A lone lysine stood on a loop at the binding site of bL21, a protein of the large bacterial ribosomal subunit, beside strands rich in hydrophobic side chains. The binder set against this target was a nanobody of 117 residues. All structures described here were predicted by computation, and all outcomes were calculated from their interfaces rather than measured.

Target sequence: MYAVVVTGGKQYKVTEGDVLFVEKLDAEVDAAIELDNVLAISKDNGEFVVGKPVVEGAKVTAKVLKQGKAKKVVVFKYKPKKHYRKKQGHRQPYTKIQIEKINA

Starting nanobody: QVQLQESGGGLVQAGGSLRLSCAASGSSISDKTVGWYRQAPGKQRELVAVIVLRFTIYADSVKGRFTISRDNAKNTVYLQMDSLRPEDTAVYYCNAHPTFYRGPDYWGQGTQVTVSS

The predicted pose of the binder on its target:
């Protein structure tokens, strides 16, 4: 069984047990959350359902494993003007989650 | 408003191949979930294959034999059907609907596929 979900403007094909790094969600580590945009579900019995736009009654639950930030990216270039803007190294906030259950 | 027109159906022997096309007009299908359904005589219409976002999904009965694809520049959806079986005999319908918002389903008129033994 897998689902197509959207969170943080990004698309994921997920199955139970999958670990994802998604756009930051406002939840505590170890919290259970629901992913709110389930666009399709492929069932183990060979059937599948497509939402219009979402699959009604579907739930995808996940556990928050970590709240973090991506690695800082540093670009080293030939520099005819040696003025770095202060490079506070943008580090994208993320939430690490594990898919617990896909309910169709 | 989207209008869908299927083509490419016909009579083919078992083991053969057909390619169905679904040409869309009126507006783009690039923001839509697109798919193929089929209806055999005396049976309910069933979902065969769908493109949702960048993902494709297939009914188990056709997986490995059928391939859905789209060409957004031509505003067209395809179903490549290989290793055809008599059980694949049906009217095949193209469908499209908005991916991210509630809106109307668009349906073609269907194309007949007949697979002889």
């Amino acid at each position: 069984m897998y689902a197509v979900v959207v969170t943080g403007g990004k698309q994921y094909k997920v199955t139970e047990g999958d670990v994802l790094f998604v756009e930051k969600l406002d939840a505590e580590v170890d919290a259970a959350i629901e992913l709110d945009n389930v666009l399709a579900i492929s069932k183990d019995n060979g059937e599948f359902v497509v939402g219009k736009p979402v699959v009604e009654g579907a739930k995808v639950t996940a556990k928050v494993l970590k709240q973090g930030k991506a690695k800082k990216v540093v670009v080293f270039k030939y520099k005819p003007k040696k003025h770095y803007r202060k490079k506070q190294g943008h580090r994208q906030p993320y939430t690490k989650i594990q898919i617990e259950k896909i309910n169709a | 408003q989207v209008q869908l027109q299927e083509s490419g159906g016909g009579l083919v022997q078992a083991g053969g191949s057909l390619r169905l096309s679904c040409a869309a007009s009126g507006s783009s299908i690039s923001d839509k979930t697109v798919g193929w359904y089929r209806q055999a005589p005396g049976k309910q219409r069933e979902l065969v294959a769908v493109i949702v976002l960048r993902f494709t999904i297939y009914a188990d009965s056709v997986k490995g034999r059928f391939t859905i694809s789209r060409d957004n520049a031509k505003n067209t959806v395809y179903l490549q059907m290989d290793s055809l079986r008599p059980e694949d005999t049906a009217v095949y319908y193209c469908n499209a609907h908005p991916t991210f918002y509630r809106g109307p389903d668009y349906w073609g008129q269907g194309t007949q596929v007949t697979v002889s033994s």

At the outset, D105 and R102 of the binder's CDR3 loop formed salt bridges with that lysine, target K52, and with target E56, respectively. CDR2 lay across the strands, touching target Y2, V4, Q11 to K13, L39, F48 and V50. Each candidate was made from the working design, the best found up to that point.

F55W, I57M and F100L together were computed to be flat for binding against the starting design. The tryptophan covered the same target residues as the phenylalanine, and the methionine added target A40, but hydrogen bonds to target Q11 and G46 disappeared. Gains and losses may have cancelled, and the mutations were dropped.

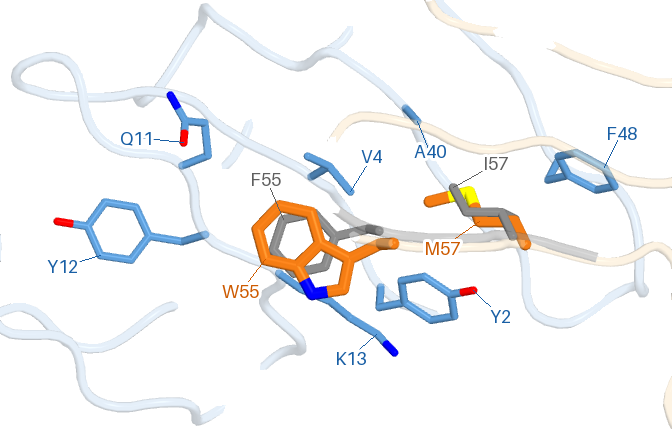
F55W and I57M near target Y2, V4, Y12 and F48, with old side chains gray, new ones orange and target residues blue. Only one of the repeated predictions is pictured each time, with dashes for its possible hydrogen bonds; a bond that most other predictions lack is treated as absent in the text.

L53F was expected to weaken the complex and was set aside. The ring met target Q11 and L39, as the leucine had. Although binder F100 gained target V6, binder R54 and D60 lost hydrogen bonds, which may explain the cost.

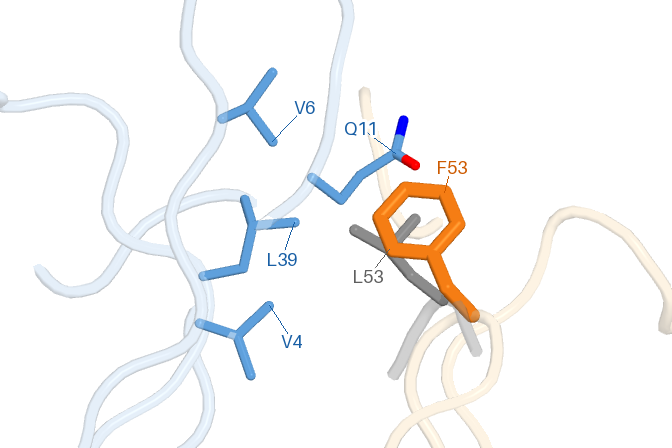
L53F with target V4, V6, Q11 and L39.

When the binder was altered by H97W in CDR3, its predicted grip stayed about the same. The larger ring kept target K52, reached target V50 and hydrogen-bonded to the backbone of target G51, while binder N95 bonded to the lysine. Against this, binder D105 lost its packing there and D60 its backbone bond to target G46. The working design stood.

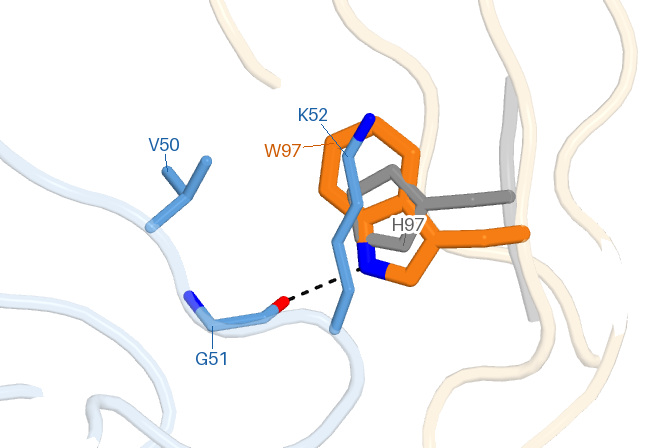
H97W with target V50, G51 and K52.

Our model suggested that F100R hardly affected recognition, and it was not kept. Both side chains only grazed the surface around target V6 and P53, so probably little was at stake.

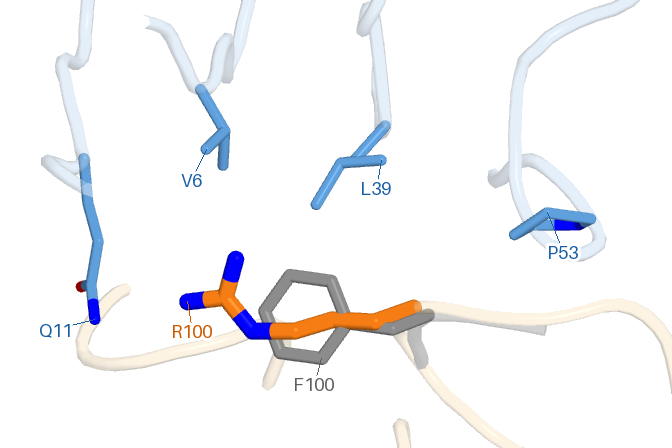
F100R with target V6, Q11, L39 and P53.

Computed against the working design, V50F, F55V, T99I and Y101V were strongly negative for binding, and no reliable complex emerged. Binder V50 had rested on target F48 and V50, and binder F55 had spanned target V4 and Q11 to K13. Enlarging one while shrinking the other may have spoiled the fit, though no mutation could be blamed individually.

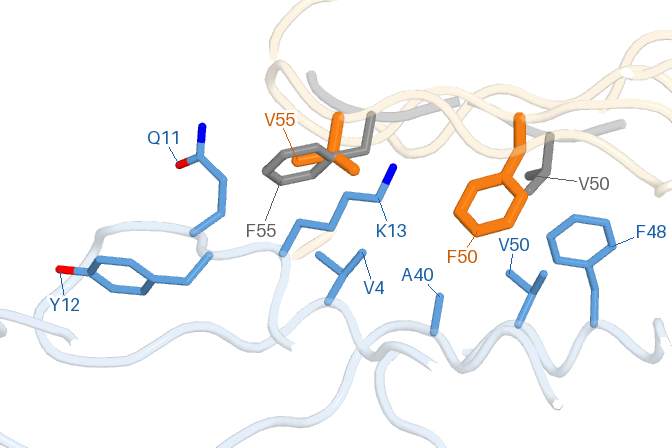
F55V and V50F with target V4, Y12, F48 and V50.

L53F, H97W, P98H and F100R together were expected to strengthen the complex, and this candidate became the working design. Binder F53 now reached target V6, W97 lay along target V50 to K52 with its backbone hydrogen bond, and N95 bonded to the lysine. Binder H98 and R100 made only glancing contact. Three of these mutations had brought no gain singly, so the benefit presumably came from their combination or from replacing the conformationally restricted proline.

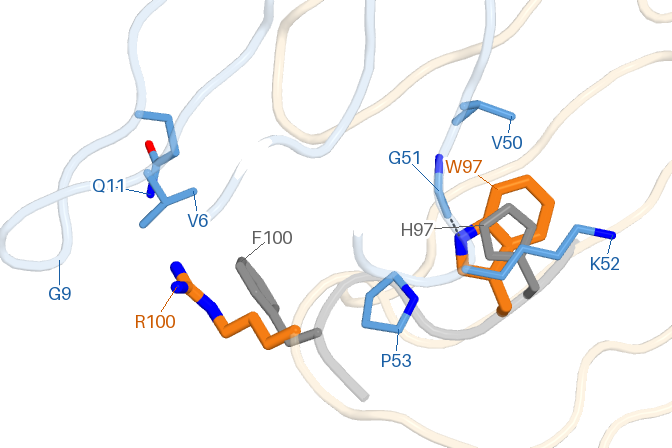
H97W and F100R with target V6, Q11 and V50 to P53.

The binder was next altered by F53L, W97H and R100L, and its modelled grip loosened. The smaller residues at 53 and 97 gave up target V6 and V50, respectively, and binder N95 let go of target K52. Keeping H98 was evidently not enough to preserve the advantage.

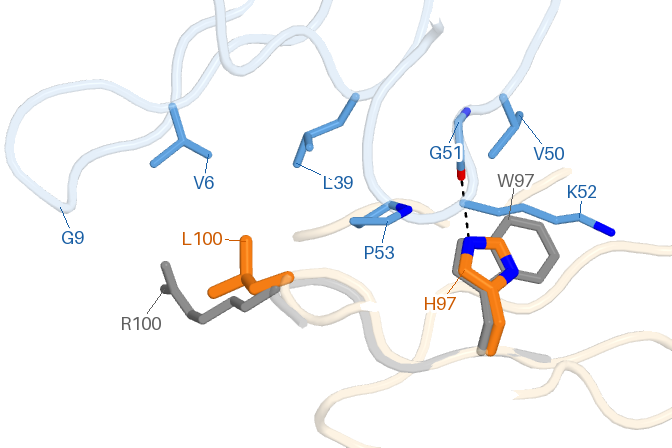
W97H and R100L with target V6, L39 and V50 to P53.

The model suggested that I57M left recognition much as it was. The flexible methionine retained target Y2 and F48 and extended to target A40, I41 and S42. Wider contact brought no clear benefit, and isoleucine stayed.

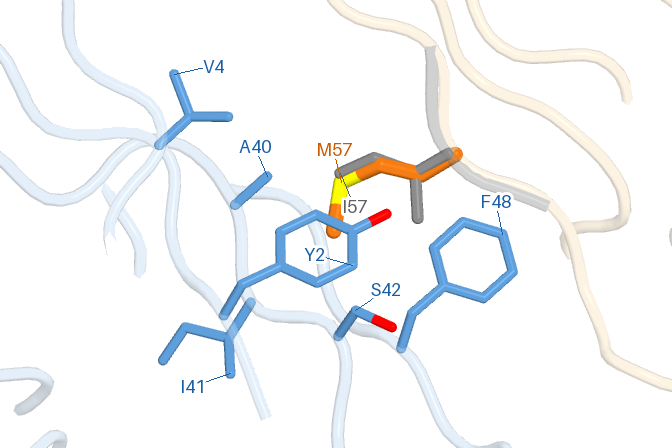
I57M with target Y2, A40, I41, S42 and F48.

P104W was computed to be neutral for binding and was not adopted. Neither proline nor tryptophan at this CDR3 position made lasting contact with the target.

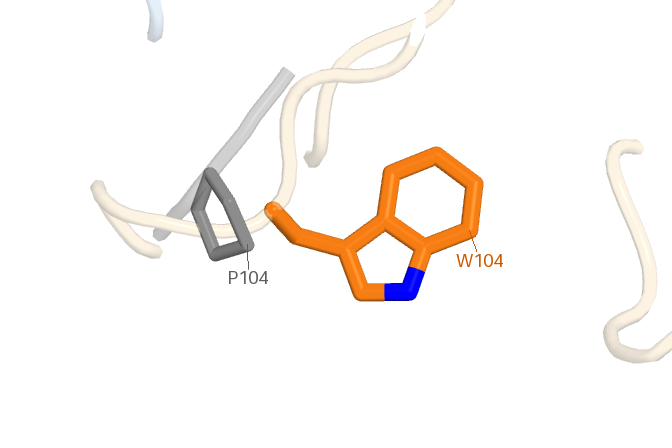
P104W, with the old binder laid onto the new pose and no target residue close enough to draw.

W97H alone was expected to weaken the complex. Histidine still bonded to the backbone of target G51 and touched target K52, but it fell short of target V50, and binder N95 lost its bond to the lysine. The tryptophan was retained, its value in this setting apparently lying in its broad ring.

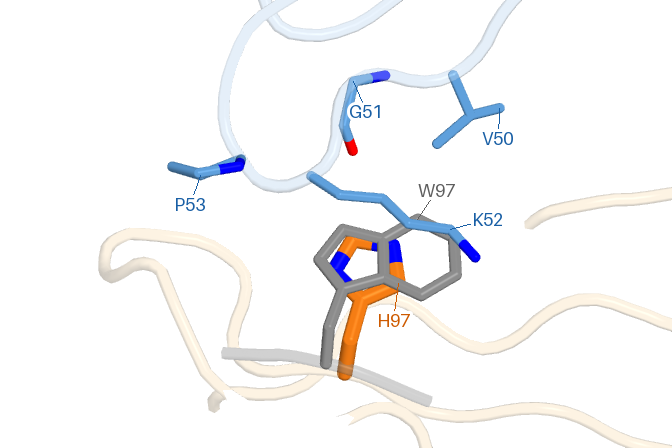
W97H with target V50, G51, K52 and P53.

With T33L in CDR1, the binder's predicted grip loosened sharply. Threonine had skimmed target V50, whereas leucine skimmed target L39 and G51. Binder F53 came away from target V6, and D105 stopped packing against target K52, suggesting that the bulkier residue disturbed its neighbours.

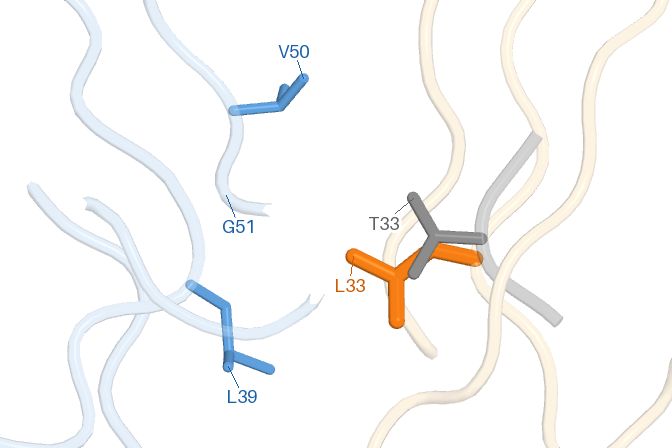
T33L with target L39, V50 and G51.

Our model suggested that W97H, H98S and R100Y greatly hindered recognition. The tyrosine gained a hydrogen bond to target Q11, but binder R54 lost its own bonds to that residue, perhaps through competition. Hydrogen bonds to target G51 and K52 also vanished.

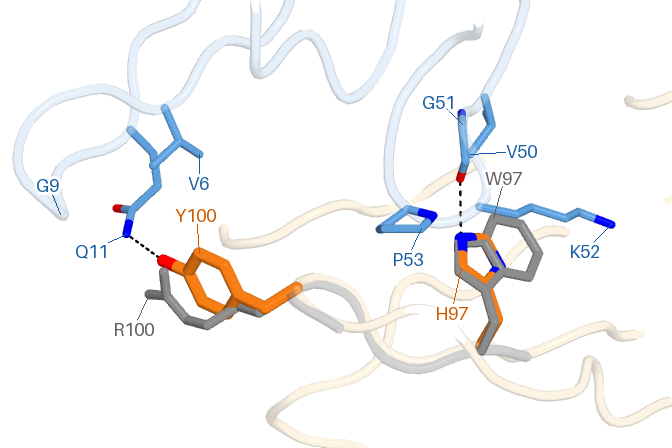
W97H and R100Y with target V6, Q11 and V50 to P53.

Compared with the working design, F53L, W97H, H98S and R100F were computed to be negative for binding. This near return to the starting sequence surrendered the contact of position 53 with target V6, that of binder V52 with target V4, and the hydrogen bonds to target G51 and K52.

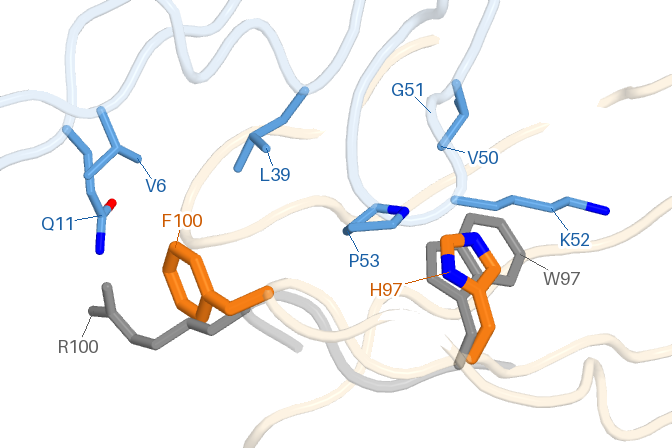
W97H and R100F with target V6, Q11, L39 and V50 to P53.

T56P, P104W and D105E were expected to strengthen the complex, and all three entered the working design. Glutamate kept the salt bridge to target K52, while framework Y37 gained a hydrogen bond to that lysine and binder T99 settled against target L39. The longer acid may have let polar partners gather more comfortably around the charge. Its share could not be separated, however, from those of binder P56, which only brushed target Y2, and W104, which had no stable contact.

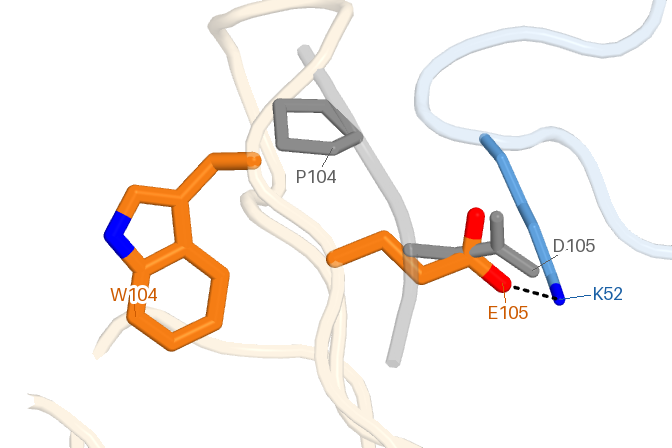
D105E and P104W with target K52.

The binder was then altered by F53M, F55K, I57T and W97Q, and its predicted grip loosened drastically. The model could not place this candidate with confidence. All four original side chains had covered nonpolar parts of the target, which the mostly polar replacements probably suited poorly.

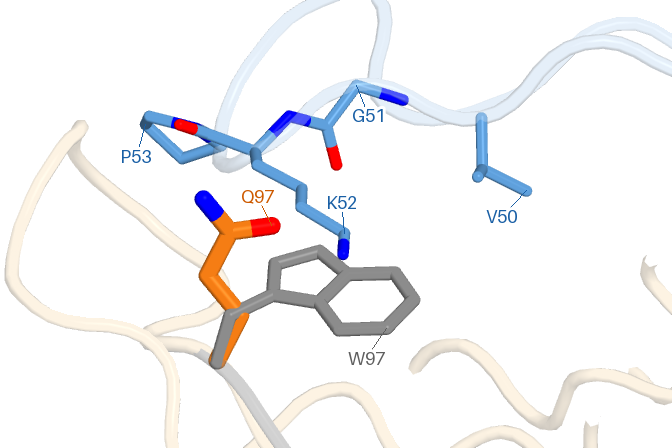
W97Q, with the candidate laid onto the earlier design's pose, beside target V50 to P53.

The model suggested that F53R, Y58F and Y101E severely hindered recognition. Phenylalanine at 53 had pressed against target V6, Q11 and L39, but arginine scarcely reached even the glutamine. Binder positions 58 and 101 remained marginal, so a charge facing hydrophobic side chains was a plausible cause, though not an isolated one.

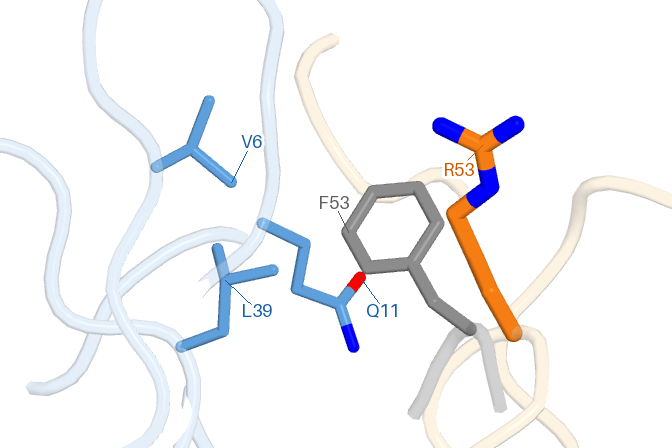
F53R with target V6, Q11 and L39.

F53L, W97H and R100F were computed to be strongly negative for binding. Positions 53 and 97 again lost their reach to target V6 and V50, and now both binder Y37 and N95 released target K52. The polar network around the lysine seemed to depend on the packing nearby.

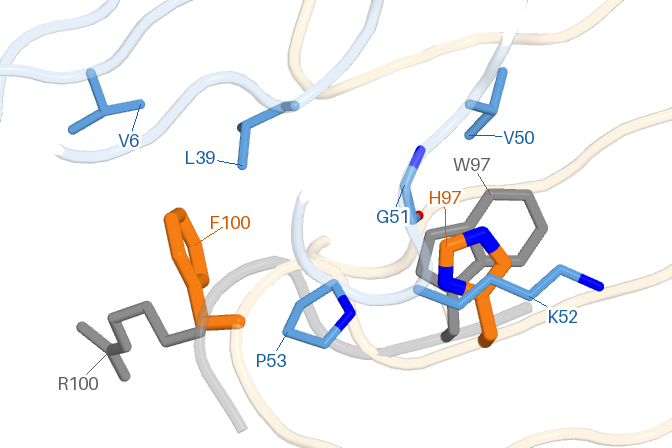
W97H and R100F with target V6, L39 and V50 to P53.

H98M was expected to weaken the complex greatly, and histidine stayed. Either residue merely grazed target P53, so direct contact did not explain the result. Binder V52 and T99 parted from target V4 and L39, respectively, hinting at an effect on loop shape.

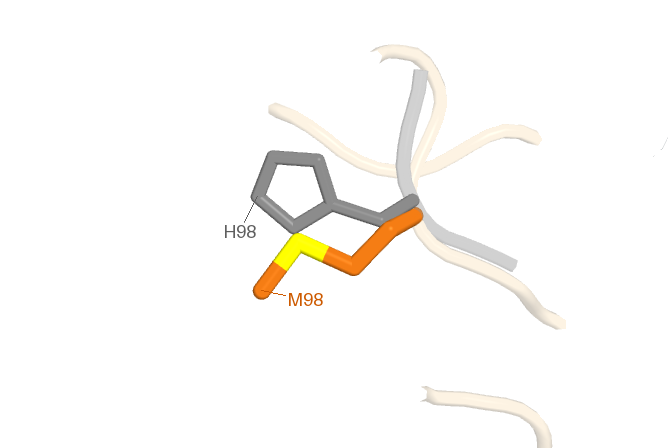
H98M, with no target residue close enough to draw.

When the binder was altered by K32Y in CDR1, its predicted grip tightened, and the mutation was kept. Neither side chain touched the target consistently, and the contacts offered no explanation.

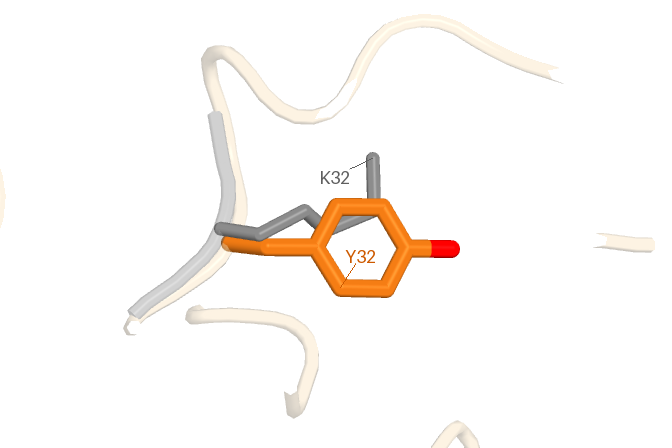
K32Y, with no target residue close enough to draw.

That candidate was the best overall, carrying K32Y, L53F, T56P, H97W, P98H, F100R, P104W and D105E. It was predicted to bind far better than the starting design, with a confidently modelled interface.

Final nanobody: QVQLQESGGGLVQAGGSLRLSCAASGSSISDYTVGWYRQAPGKQRELVAVIVFRFPIYADSVKGRFTISRDNAKNTVYLQMDSLRPEDTAVYYCNAWHTRYRGWEYWGQGTQVTVSS

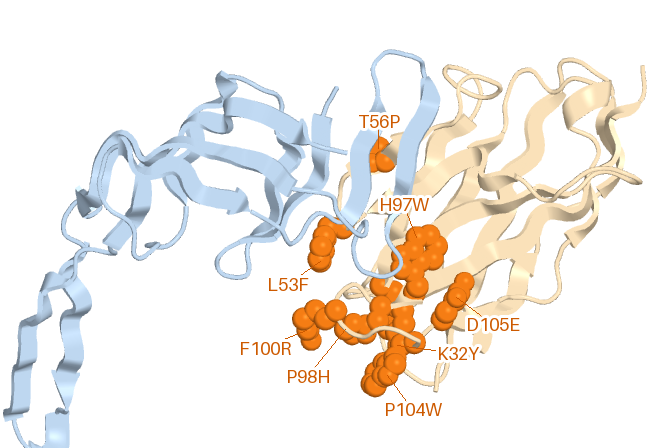
The whole final complex, with the target pale blue, the binder pale orange and side chains that differ from the start as orange spheres.

Against this target, the predictions favored hydrophobic cover for the strands and polar partners for the lysine. The cover came from aromatic binder residues at 53 and 55, over target V4, V6, Q11 and L39, and from aliphatic ones at 47, 50, 52 and 57, over the patch including target Y2, L39 and F48. Target K52 was best served by an acid at binder 105, hydrogen bonds from Y37 and N95, and a tryptophan at 97 that also bonded to the adjacent backbone, while binder R102 paired with target E56. The large rings at 53 and 97 paid off only in company with other mutations, and histidine at 98 and tyrosine at 32 were preferred despite little or no contact. The predictions disfavored leucine at 33, methionine at 98, a return to histidine at 97, and combinations that put small, polar or charged side chains in place of the hydrophobic face of CDR2.